A site built mostly from the exposed side of a helix poses an awkward chemical problem. On this DUF4286 domain-containing protein, leucine, proline and alanine offered a nonpolar patch, but polar side chains and an arginine-bearing strand lay right beside it. A binder, here a nanobody, had to cover the patch while accommodating those neighbors. All structures and binding effects described here came from prediction, not from laboratory measurement.

Target sequence: MTEPRQTHMVFVDIDPEEEAAFDDWYDNTHLPQILACPGWLDARREKCLEGGPRHVAIYTITGPEAYETPEFDAIKGFGPFTDRIRNFRRVRLTNN

Starting nanobody: QVQLVESGGGLVQAGGSLRLSCAASGFTVGDAFMAWFRRAPGKEREFVAAIAWGDGSTFYTDSVKGRFTISRDHAKNTVSLQMNSLRPEDTAVYYCATYRGSDYKFYWGQGTRVTVSA

Numbering is sequential along each chain and follows no antibody scheme. At the start, the nanobody met the target's helical surface with aromatic residues from its framework and all three CDR loops, while CDR3 also reached the strand. Each candidate was made from, and compared with, the best design so far: the incumbent.

W53P, in CDR2, improved predicted binding and became the incumbent. Tryptophan had rested against target N28, and the much smaller proline did too. The contacts did not explain the gain, though proline's restricted backbone may have steadied the loop.

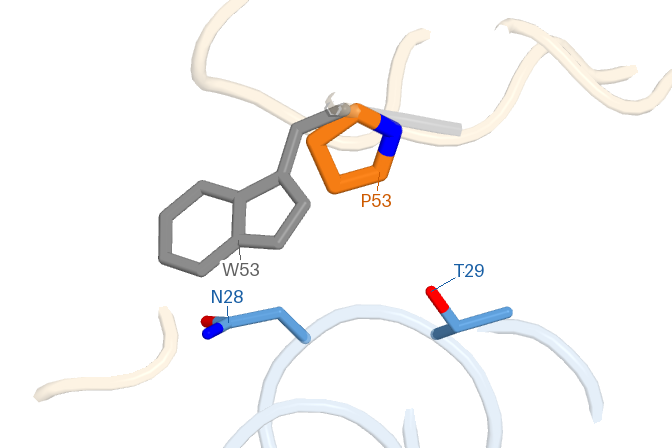
W53P beside target N28 and T29, with the old side chain gray, the new one orange and target residues blue. These views use one predicted model apiece and draw its polar contacts as dashes; only those that persist from model to model count as bonds in the text.

Next door, A52S left predicted binding essentially unchanged and was not kept. Alanine and serine both only grazed target T29, and the added hydroxyl found no new partner on the target.

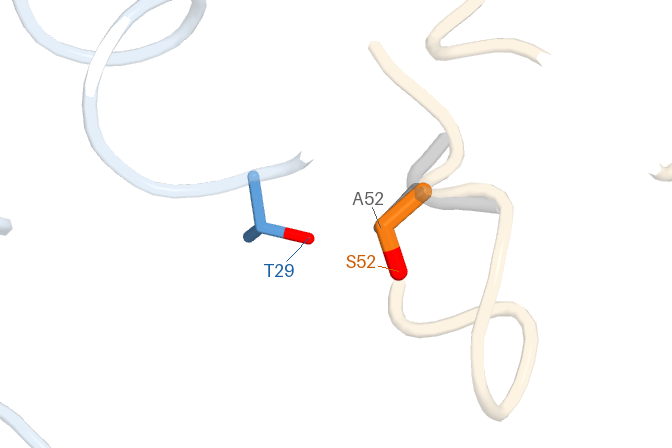
A52S beside target T29.

The CDR1 mutation F33L lowered predicted affinity. Phenylalanine had covered target P32 and Q33, whereas leucine reached only P32. Elsewhere, binder F59 moved from target Q33 to I75, binder Y104 lost its hydrogen bond to the target's R45 backbone, and binder Y99 gained one to the target's D27 backbone. Replacing the flat ring seemed to shift how the whole nanobody sat.

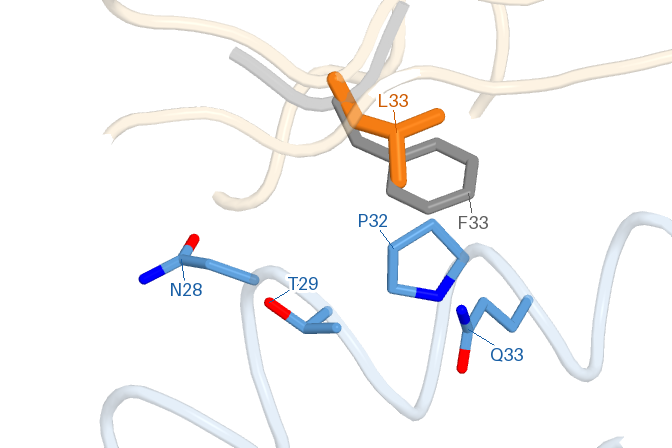
F33L with target N28, T29, P32 and Q33.

In CDR3, F106R brought a large predicted loss. The ring had lain against target P32 and L35, and with arginine the nanobody could not be placed reliably. A charged group was probably a poor match for that nonpolar surface.

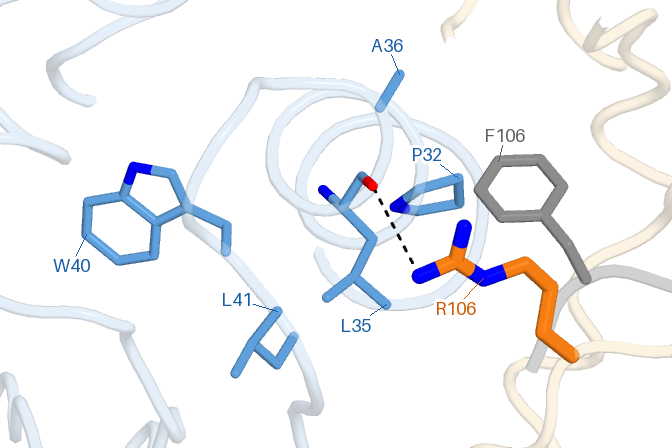
F106R near target P32, L35 and A36.

With R100K, also in CDR3, predicted affinity stayed about level, and the incumbent stood. Neither arginine nor lysine touched the target consistently, and the swap preserved the positive charge.

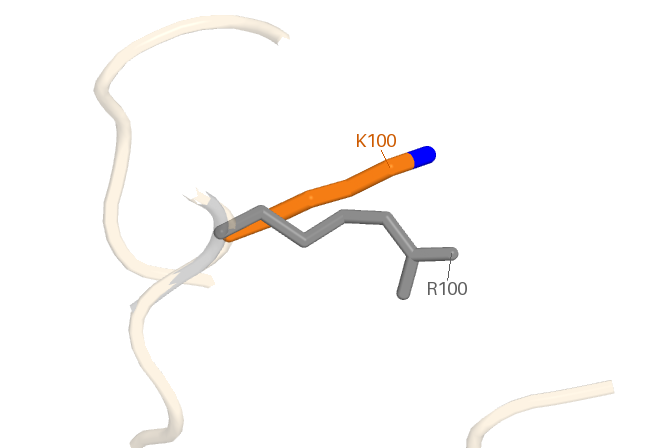
R100K, with no target residue close enough to draw.

F106I was strongly disfavored by the calculation. Phenylalanine's contacts with target P32 and L35 gave way to an uncertain binding arrangement. Since isoleucine is also nonpolar, greasiness alone appeared insufficient, and the ring's reach or flat face probably mattered.

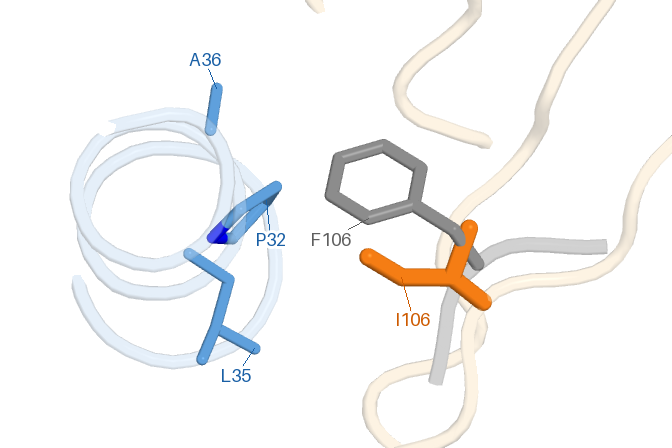
F106I beside target P32, L35 and A36.

F106Y increased predicted affinity and joined P53 in the incumbent. Tyrosine preserved the packing against target P32 and L35 and added a hydrogen bond to the P32 backbone. Even a nonpolar residue has a backbone carbonyl, and engaging this one plausibly helped. Binder Y99 also picked up target L31, while the salt bridge from binder K105 to target D42 disappeared, suggesting that it was dispensable.

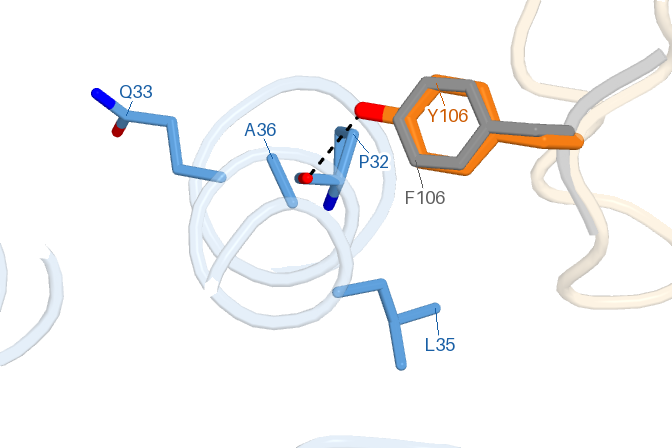
F106Y with target P32, Q33, L35 and A36.

Back in CDR1, F33I sharply reduced predicted binding. In this incumbent, phenylalanine spanned target T29, P32 and Q33, but the isoleucine candidate had no dependable placement. A shorter, branched side chain probably could not cover the same stretch of helix.

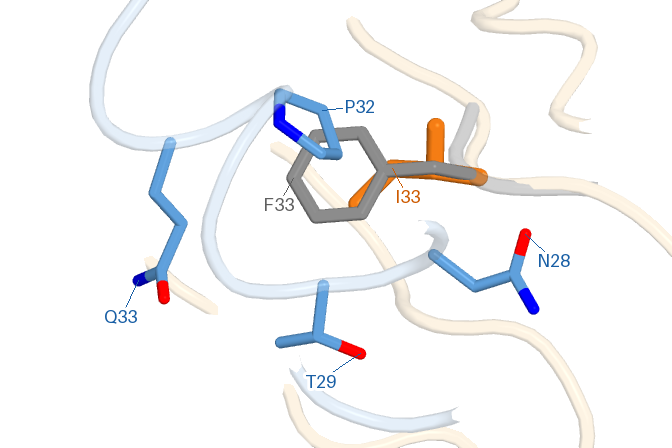
F33I overlaid on the incumbent's pose, with target T29, P32 and Q33.

F33L, tried again with Y106 now present, produced a large predicted loss. This time no convincing complex emerged to replace the ring's contacts with target T29, P32 and Q33. The penalty for leucine apparently depended on the rest of the interface.

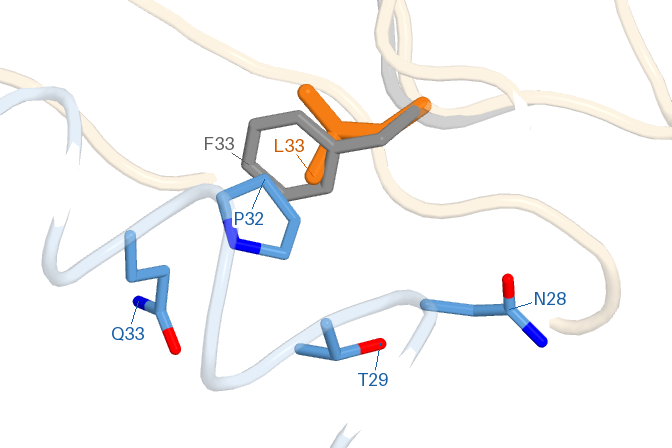
F33L overlaid on the incumbent's pose, with target T29, P32 and Q33.

For F33N, predicted affinity was far lower. The candidate's position on the target was too uncertain to assign contacts. A small, polar amide was presumably a poor substitute for the broad ring that had lain across target T29, P32 and Q33.

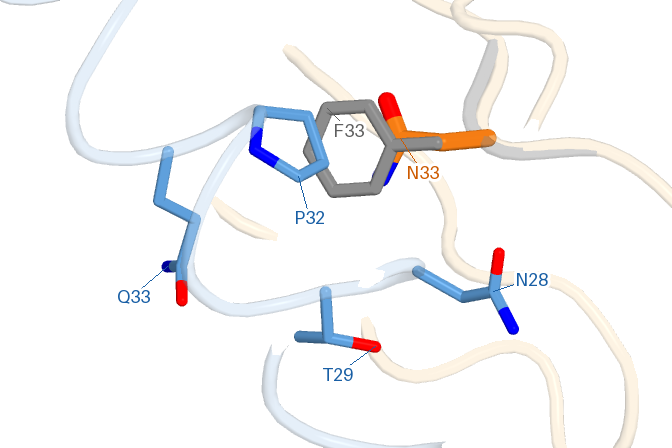
F33N overlaid on the incumbent's pose, with target T29, P32 and Q33.

The CDR3 mutation Y99F gave a predicted gain and was carried forward with P53 and Y106. Both rings pressed against target L31, P32 and L35, so the contacts alone did not account for the difference. Removing the hydroxyl may have avoided the cost of taking a polar group out of water without giving it a hydrogen-bond partner.

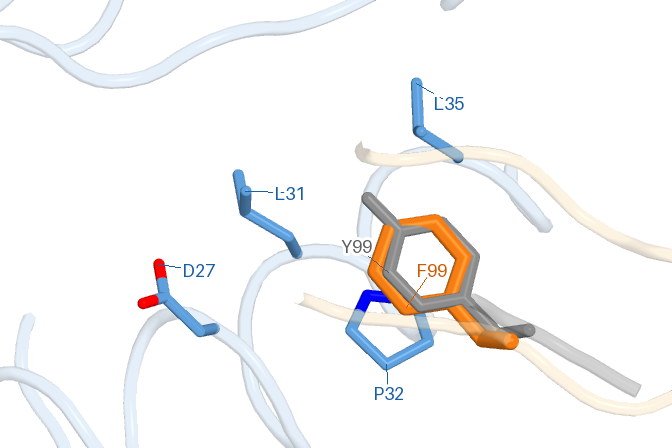
Y99F among target D27, L31, P32 and L35.

Further along CDR3, Y104V decreased predicted affinity. Tyrosine had stretched from L31 on the target's helix to A43, R44 and R45 on its strand, with a hydrogen bond to the R45 backbone. Valine retained only A43. It lacks both the reach and the hydroxyl, and this candidate could not separate their contributions.

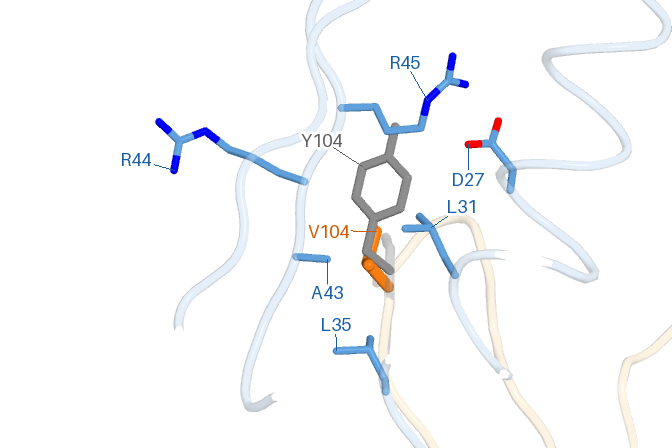
Y104V with target L31, A43, R44 and R45.

F33Y made little difference to predicted binding, so phenylalanine stayed. Tyrosine covered target T29, P32 and Q33 just as phenylalanine had. That supported the idea that the ring mattered here, with a hydroxyl tolerated but unrewarded.

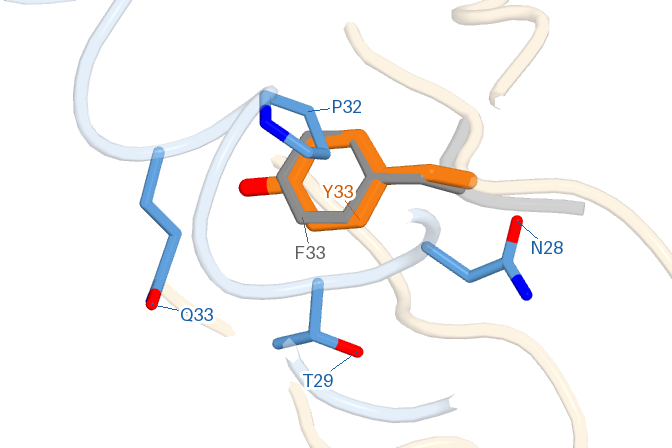
F33Y beside target N28, T29, P32 and Q33.

Repeated on the incumbent carrying F99, F33N was heavily disfavored by the calculation. Here the asparagine could be placed, and it touched target P32 but gave up T29 and Q33. As with the first leucine candidate, a smaller side chain covered less of the helix.

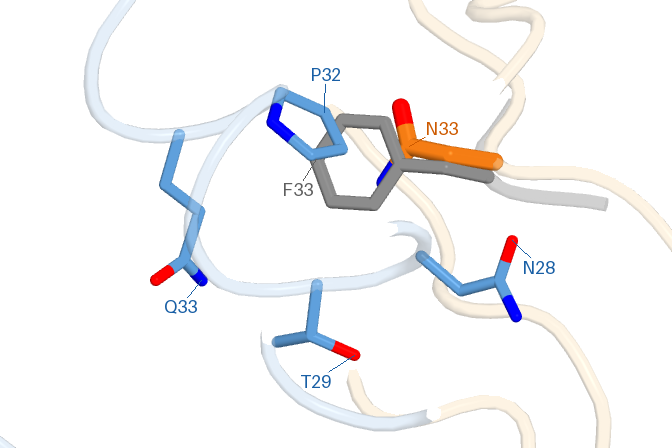
F33N beside target N28, T29, P32 and Q33.

Y106S greatly reduced predicted binding. Tyrosine had supplied packing against target P32 and L35 along with the backbone hydrogen bond, and serine yielded no trustworthy arrangement. A hydroxyl was apparently of little use without the ring to position it and cover the patch.

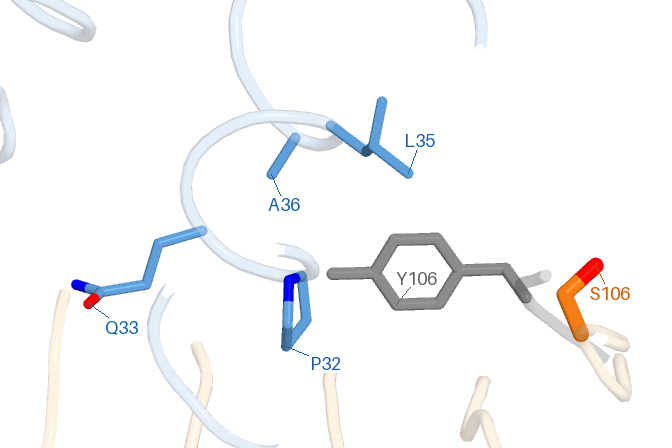
Y106S overlaid on the incumbent's pose, with target P32, Q33, L35 and A36.

With F99E, predicted affinity decreased steeply. Phenylalanine had nestled against target L31, P32 and L35, whereas the glutamate candidate settled into no well-defined complex. Losing the ring and bringing a carboxylate toward those nonpolar side chains were both likely costs.

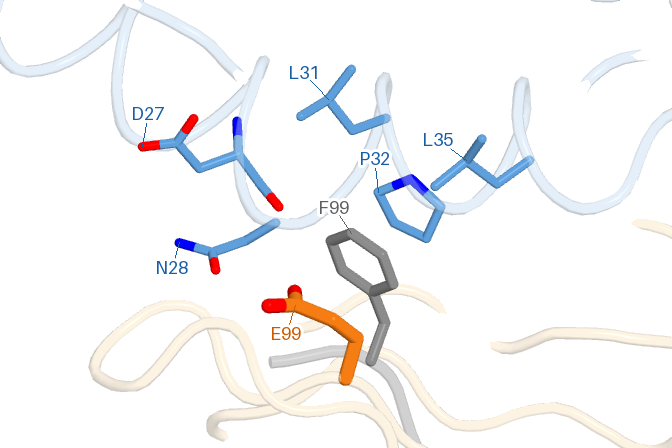
F99E overlaid on the incumbent's pose, with target D27, L31, P32 and L35.

The best design overall combined W53P, Y99F and F106Y. Its predicted binding was greatly improved over the start, although the modelled interface carried only moderate confidence.

Final nanobody: QVQLVESGGGLVQAGGSLRLSCAASGFTVGDAFMAWFRRAPGKEREFVAAIAPGDGSTFYTDSVKGRFTISRDHAKNTVSLQMNSLRPEDTAVYYCATFRGSDYKYYWGQGTRVTVSA

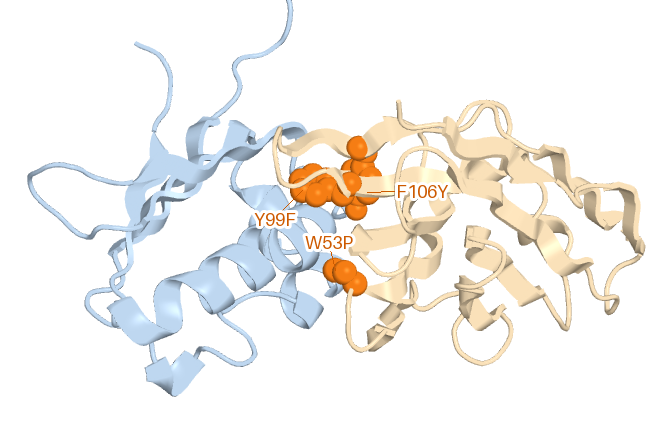
The final complex, with the target pale blue, the nanobody pale orange and the side chains changed by W53P, Y99F and F106Y as orange spheres.

For this target, the predictions favored aromatic rings gathered around its L31, P32 and L35, with hydroxyls chosen position by position. Binder position 33 accepted phenylalanine or tyrosine, 99 did best with phenylalanine, and 106 did best with a tyrosine that could reach the target's backbone. Tyrosine at binder position 104 linked the helix and strand, and proline was preferred to tryptophan at 53. The framework added F37 and F47 against target A36 and F59 against target Q33, though these were never varied.

Conservative swaps at binder positions 52 and 100 offered no predicted benefit. The choices to avoid, according to the calculation, were charges at 99 or 106 and, more broadly, removing the ring at 33, 99, 104 or 106. Wherever a nonpolar aliphatic side chain was tried in place of one of those rings, predicted binding still fell.